# Mutating a minibinder against the phosphoesterase domain of DNA ligase D

The target is a DNA ligase D 3'-phosphoesterase domain-containing protein from Nocardioides.

Target sequence: MTSRFVLHDHRKPSPHFDLRLEEDGVLRSWAVPKGLPDDSAHDRLAVIVGDHDLDHVAYEDEHKTIADEGTWEEHDRDERRFVFSLHGRDGVRRYALIHTGGNQWLLHLTKEQPRSG

Starting binder sequence: MNIEEVMYILFKNGEKAVDYLIERNKNDKKIVEEMIEVAEILIYKHENEGKAFSPEQVKALKLFLSKAKEARRALQ

Here is the predicted structure of the unmutated complex.
Amino acid sequence: MTSRFVLHDHRKPSPHFDLRLEEDGVLRSWAVPKGLPDDSAHDRLAVIVGDHDLDHVAYEDEHKTIADEGTWEEHDRDERRFVFSLHGRDGVRRYALIHTGGNQWLLHLTKEQPRSG
Amino acid sequence: MNIEEVMYILFKNGEKAVDYLIERNKNDKKIVEEMIEVAEILIYKHENEGKAFSPEQVKALKLFLSKAKEARRALQ
């Protein structure tokens, strides 16, 4: 089953990113203020926010544009750890969302990655 | 502290953590700016994109933001 993701570049009230994963008929959404991690040594804050309707996957306006998009694939999940890959515009990257408490997660770029290309 | 540690403590402990977090970080310009930025983003999302947080969490975020802005002014 192929599920869509979008990474929104959102500029209100200030620049940040929202990661949205299609699941169960909605877009599960995390605010990722500093964007997706670009190395495995520095995790990024991710805060789960309200679900969005699926039509938001293609949404843009003067303050919100699509920074990346494609499909996502689950590898593992329990209540504390959710491992997935994003198949985006520039290839595939694997991440983990690690639940730290309440609405707070950490977004981690895993050390082991699928082959590029 | 980094922003991840700050937000963990704030979300876990609520309003009662605000003074501790501000006092601990008030002399670090970088973290004070990050605290303000993140709080403004989260409040905006709650108010404009569907209620993401409890009333208690929103109250804590708003107090945290107010105090962080006060700390930023004191650094200038």

All structures and outcomes here come from computational prediction, and none is measured.

## 1. E37D/V38F

Under E37D/V38F, predicted affinity for the target holds steady. Both positions lie on binder helix 3. E37 forms a salt bridge with target K34, which the shorter aspartate gives up, only grazing target S14. V38 rests against target P33 and L45, and phenylalanine keeps that packing while also reaching K34.

On helix 1, binder Y8 gains contact with target Q104, but binder E4 loses its hydrogen bond to the target L45 backbone and binder F11 leaves target V47. Gains and losses may cancel. The starting sequence remains the running best.

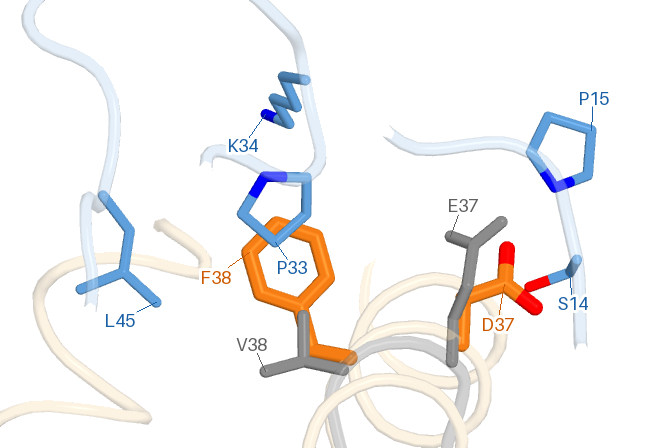
E37D and V38F near target S14, P15, P33, K34 and L45, with old side chains in gray, new ones in orange and target residues in blue. Throughout, dashed lines are the polar contacts of just the one model drawn; only those that persist from model to model count as bonds in the text.

## 2. M1Q

Were the binder to take on M1Q, the predicted result would be essentially no change in binding. Neither methionine nor glutamine makes steady target contact from this N-terminal position, so the extra polarity has little to act on. The running best is unchanged.

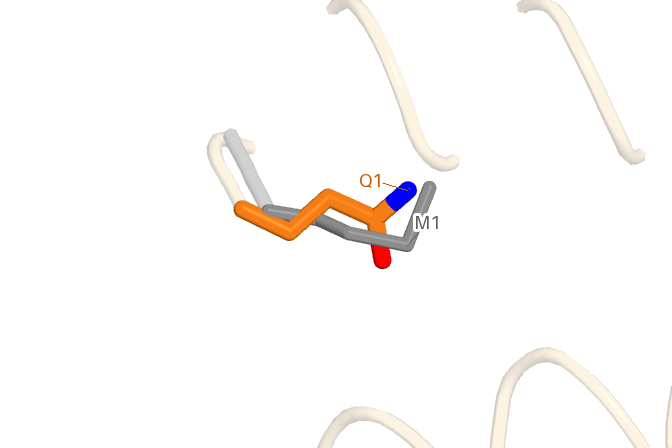
M1Q, with no target residue close enough to be drawn.

## 3. E49Q/F53I

If E49Q/F53I were made, the prediction is that binding would be severely compromised. Binder E49, on helix 3, forms a salt bridge with target K64 while sitting near the like-charged target D18. Neutral glutamine removes the attraction along with the repulsion, and only brushes target V49, G50 and H52.

In the following loop, binder F53 packs against target V47 and N103, whereas isoleucine reaches only N103. Binder K45 also loses contact with target A31. Either mutation could be responsible, and both are discarded.

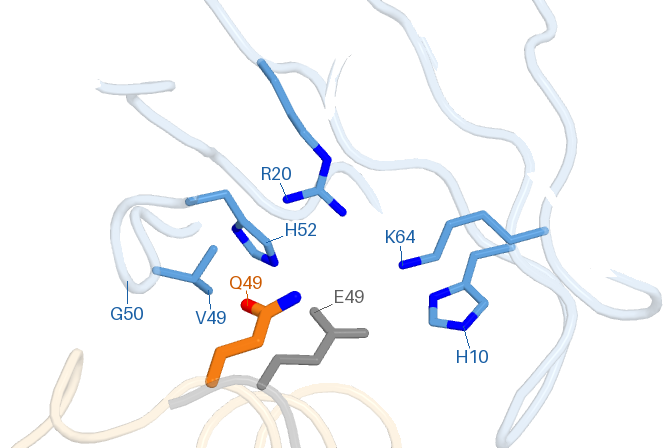
E49Q near target H10, R20, V49, G50, H52 and K64.

## 4. H46E

The H46E variant shows improved predicted binding to the target. Position 46 is on binder helix 3, but neither histidine nor glutamate touches the target steadily, so the contacts do not explain the gain. An effect on the helix or on overall charge is possible, though speculative. This design becomes the running best.

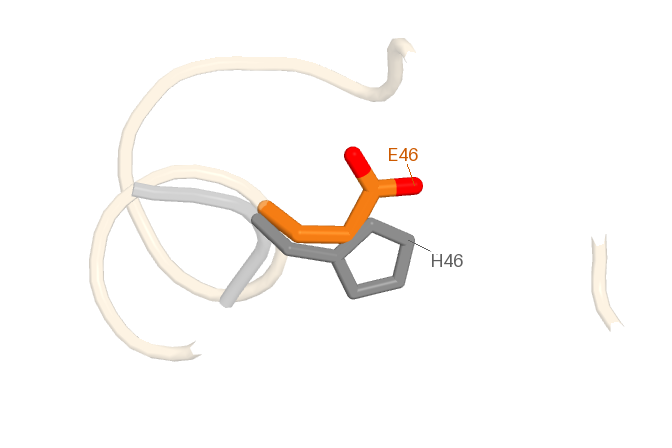
H46E, with no target residue near enough to appear.

## 5. A52L

According to the structural model, A52L decreases binding to the target. Binder A52, in the loop after helix 3, packs against target V49 and hydrogen-bonds through its backbone to target N103. Leucine preserves both interactions.

The losses appear elsewhere: binder F11 leaves target V47, and the salt bridges from binder E34 to target K34 and from binder E49 to target K64 disappear. The larger side chain may shift how the whole binder sits. Alanine stays.

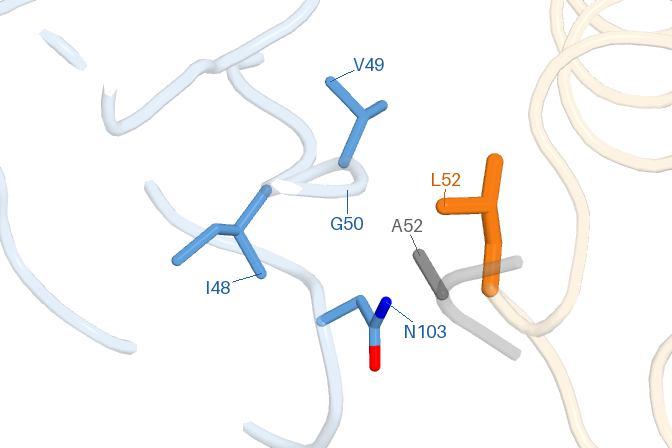
A52L beside target I48, V49, G50 and N103.

## 6. E34W

The predicted binding outcome for E34W, compared with the running best, is a wash. Binder E34, on helix 3, pairs with the positive charge of target K34. Tryptophan replaces this salt bridge with packing against target P33 and K34, while binder E4 takes over the charge pairing. These new contacts plausibly offset the loss. The mutation is not kept.

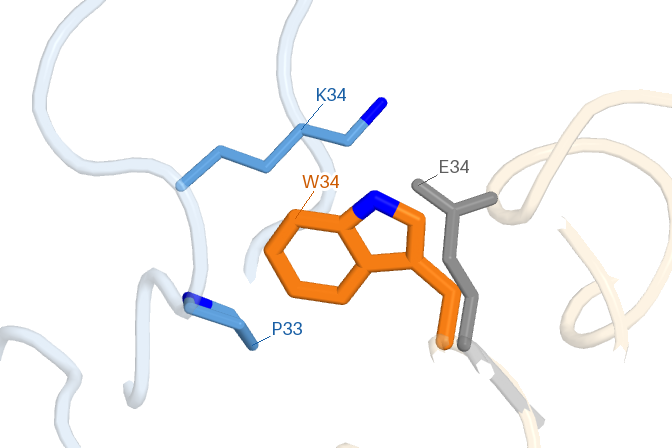
E34W next to target P33 and K34.

## 7. Y44R

Under Y44R, predicted affinity for the target drops sharply. Binder Y44, on helix 3, lies against K12 and P13 in a target loop. An aromatic ring offers a broad surface to a proline ring and a lysine's hydrocarbon stem. Arginine keeps only the P13 contact and brings positive charge toward that lysine.

Neighbouring binder K45 also loses its hydrogen bond to target H10 and its packing against target H16 and A31. New contacts from binder E40 to target P13 and binder E49 to target H52 evidently do not compensate. Tyrosine stays.

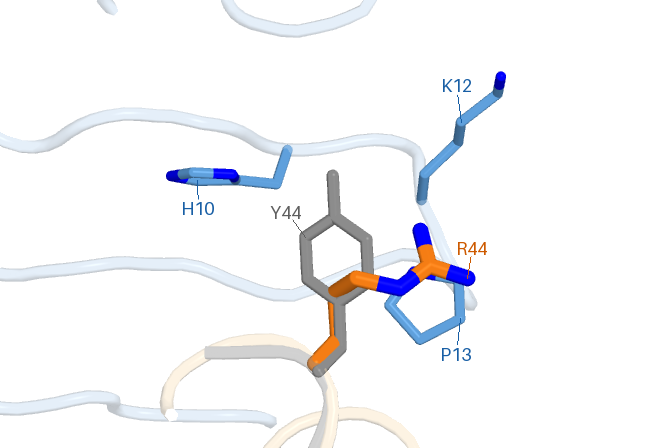
Y44R near target H10, K12 and P13.

## 8. K45F

Were the binder to take on K45F, the predicted result would be a large loss of binding. From helix 3, binder K45 reaches the target's strands, hydrogen-bonding to H10 and H16 and forming a salt bridge with D18, despite the nearby positive R20. It also packs against target H16, A31 and V49.

Phenylalanine retains only the V49 contact, and a new salt bridge between binder E49 and target R20 does not rescue the design. This polar site appears to need lysine's charged, hydrogen-bonding tip, so K45 is retained.

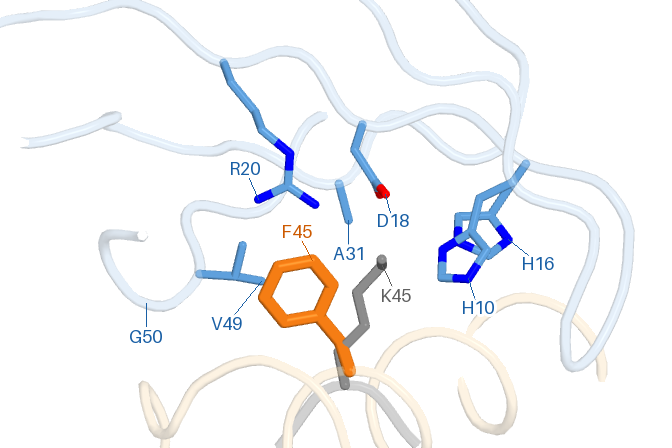
K45F among target H10, H16, D18, R20, A31, V49 and G50.

## 9. E37W

If E37W were made, binding would be expected to improve. In the running best, binder E37 only skims target S14 and P15. Tryptophan hydrogen-bonds to S14 and the P15 backbone, and packs against target P33 and K34, although binder V38 loses its own contact with P33.

The indole combines a hydrogen-bond donor with a large flat face, which probably lets it engage both target loops. The short aspartate in design 1 offers neither feature. E37W joins H46E in the running best.

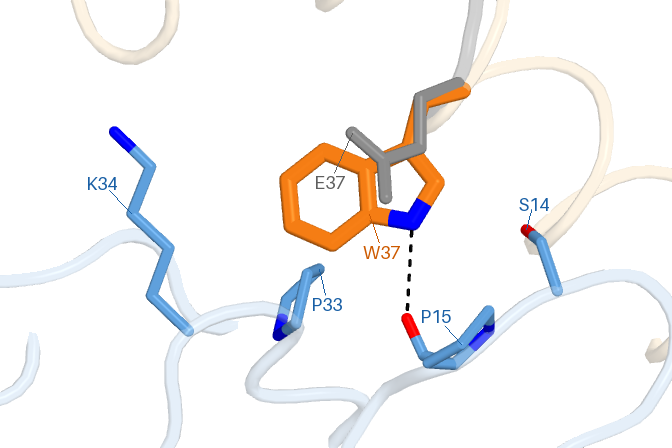
E37W with target S14, P15, P33 and K34.

## 10. I31L

The I31L variant shows about the same predicted binding to the target. This helix 3 position has no steady target contact with either residue, and the two are similar in size and hydrophobicity. The running best keeps isoleucine.

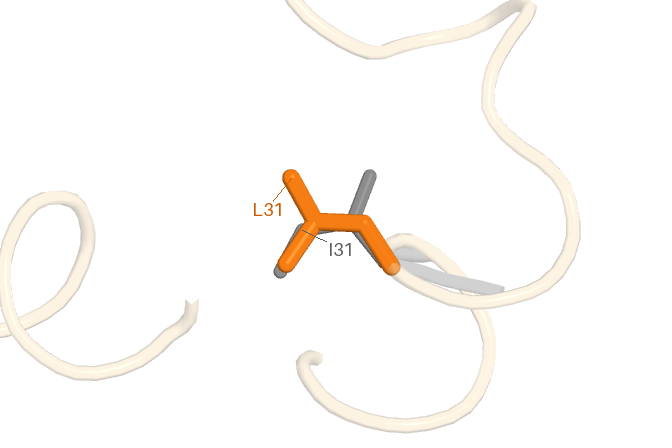
I31L, with no target residue within drawing distance.

## 11. M7F

According to the structural model, M7F leaves binding to the target largely unaffected. Binder M7, on helix 1, packs against target L45. Phenylalanine does the same, and binder V38 regains contact with target P33. Either hydrophobic side chain seems adequate for covering this leucine, and methionine stays.

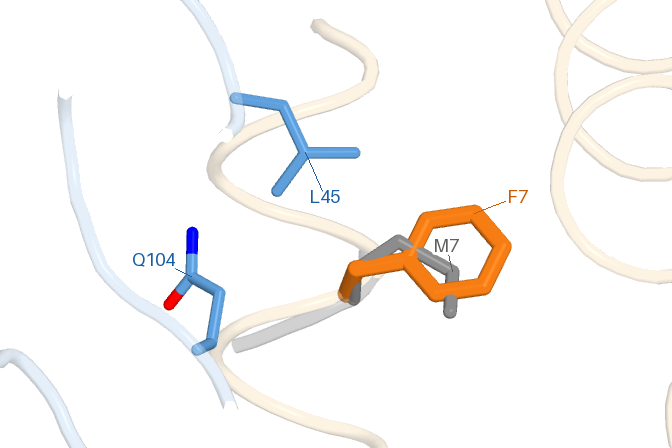
M7F near target L45 and Q104.

## 12. E4D/A52G

The predicted binding outcome for E4D/A52G, against the running best, is a heavy loss. Binder E4, on helix 1, hydrogen-bonds to the target L45 backbone and packs against target L45 and L106. Aspartate, one methylene shorter, keeps only the backbone hydrogen bond to target Q104.

Glycine at binder position 52 likewise retains its backbone bond to target N103 but has no side chain to set against target V49. It may also loosen the loop. Both mutations remove packing, so the blame cannot be divided, and neither is kept.

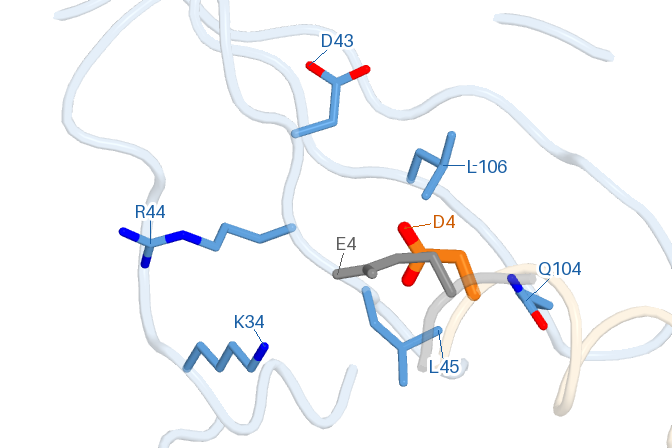
E4D near target K34, D43, R44, L45, Q104 and L106.

## 13. F11L/V38L

Under F11L/V38L, predicted affinity for the target falls steeply. Binder F11, on helix 1, packs against target V47 and N103, while leucine finds no steady contact. On helix 3, replacing V38 with leucine exchanges contact with target L45 for P33.

Binder M7 also leaves L45, and binder E4 loses both its hydrogen bond to that residue's backbone and its packing with target L106. Binder Y8 does gain target G101. Uncovering the hydrophobic L45 and V47 is a plausible cause, though neither mutation is tested alone. The running best stands.

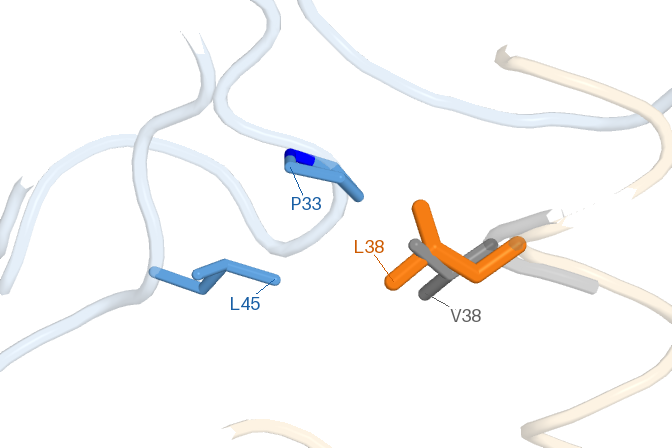
V38L beside target P33 and L45.

## 14. M1Q/Q57M

Were the binder to take on M1Q/Q57M, the predicted result would be an improvement in binding. Position 1 again makes no steady contact. Binder Q57, on helix 4, hydrogen-bonds to target N103, whereas methionine has no lasting contact with the target. Meanwhile, binder F11 gains packing against target Q104.

M1Q alone is neutral in design 2, which points toward Q57M, but that comparison uses an earlier background. The contacts offer no clear explanation for the gain. Both mutations enter the running best.

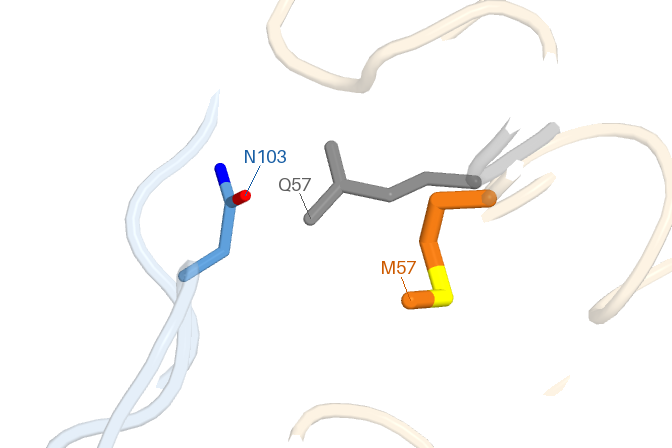
Q57M near target N103.

## 15. E4D/K51S

If E4D/K51S were made, binding would be expected to weaken. Binder E4 now packs against target R44, L45 and L106, and aspartate loses this packing, leaving its backbone bond to target Q104. Binder K51, in the loop after helix 3, only grazes target G50, and serine makes no steady contact.

Together with design 12, this suggests that glutamate's length matters, although E4D is never isolated. Neither mutation is carried forward.

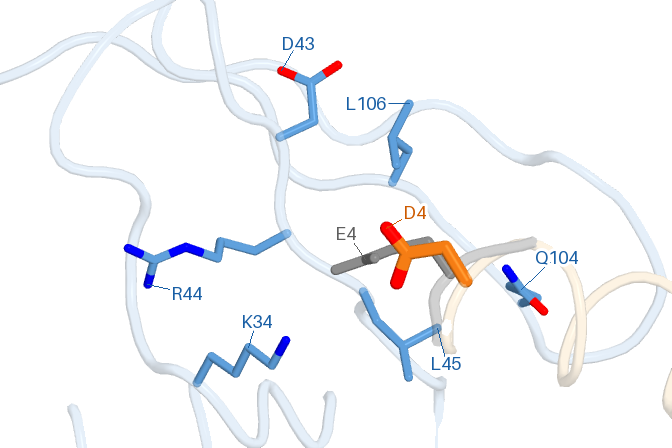
E4D with target K34, D43, R44, L45, Q104 and L106 around it.

## 16. F53V

The F53V variant shows greatly reduced predicted binding to the target. Binder F53 reaches from its loop to target V47 and N103, but the smaller valine merely brushes N103. Binder F11 also loses target N103, binder V38 leaves target L45, and binder E4 trades its backbone bond to target Q104 for a salt bridge with target K34.

Isoleucine in design 3 also misses V47, suggesting that these branched side chains lack the ring's reach. Phenylalanine stays.

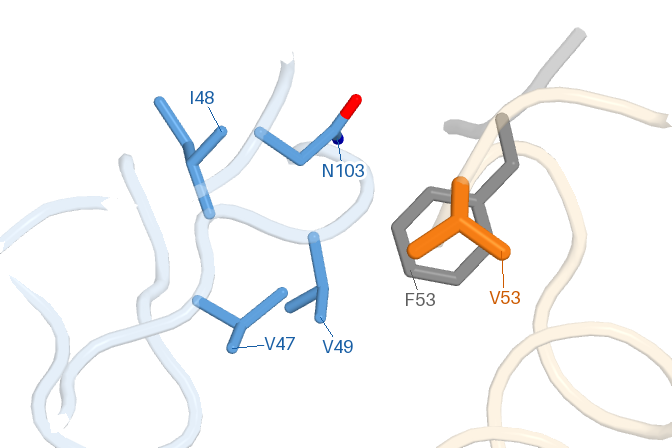
F53V near target V47, I48, V49 and N103.

## What the predictions favor

The best design overall is design 14, carrying M1Q/E37W/H46E/Q57M. It is predicted to bind far better than the starting sequence, and its interface is modelled with confidence.

Final binder sequence: QNIEEVMYILFKNGEKAVDYLIERNKNDKKIVEEMIWVAEILIYKEENEGKAFSPEMVKALKLFLSKAKEARRALQ

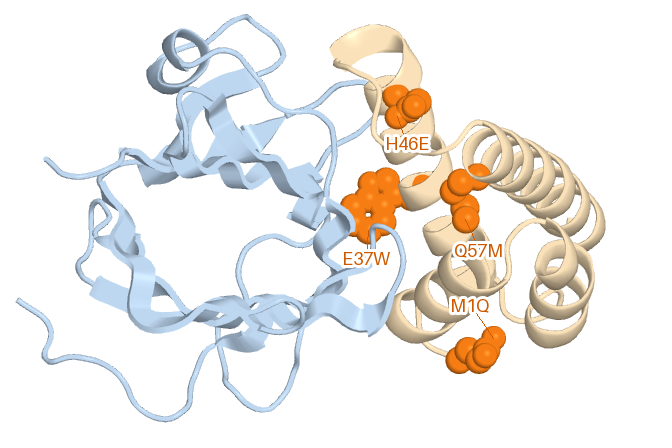
The whole final complex, with the target in pale blue, the binder in pale orange and side chains that differ from the start as orange spheres.

The predictions favor a lysine at binder position 45 to meet target H10, H16 and D18, supported by aromatic side chains: binder Y44 against target K12 and P13, binder W37 between the target loops carrying P15 and P33, and binder F53 against target V47 and N103. Binder A52 appears to suit target V49 because it packs with little bulk.

Evidence from paired mutations is less certain, but favors keeping binder E4 long enough to reach target L45 and L106, binder F11 and V38 over target V47 and L45, and binder E49 paired with target K64. Binder positions 7 and 34 each tolerate the aromatic replacement tried. E46 and M57 belong to improved designs without steady target contacts of their own.

The changes to avoid in the binder are arginine at 44, phenylalanine at 45, leucine at 52, a smaller branched residue at 53 and, more tentatively, aspartate at 4.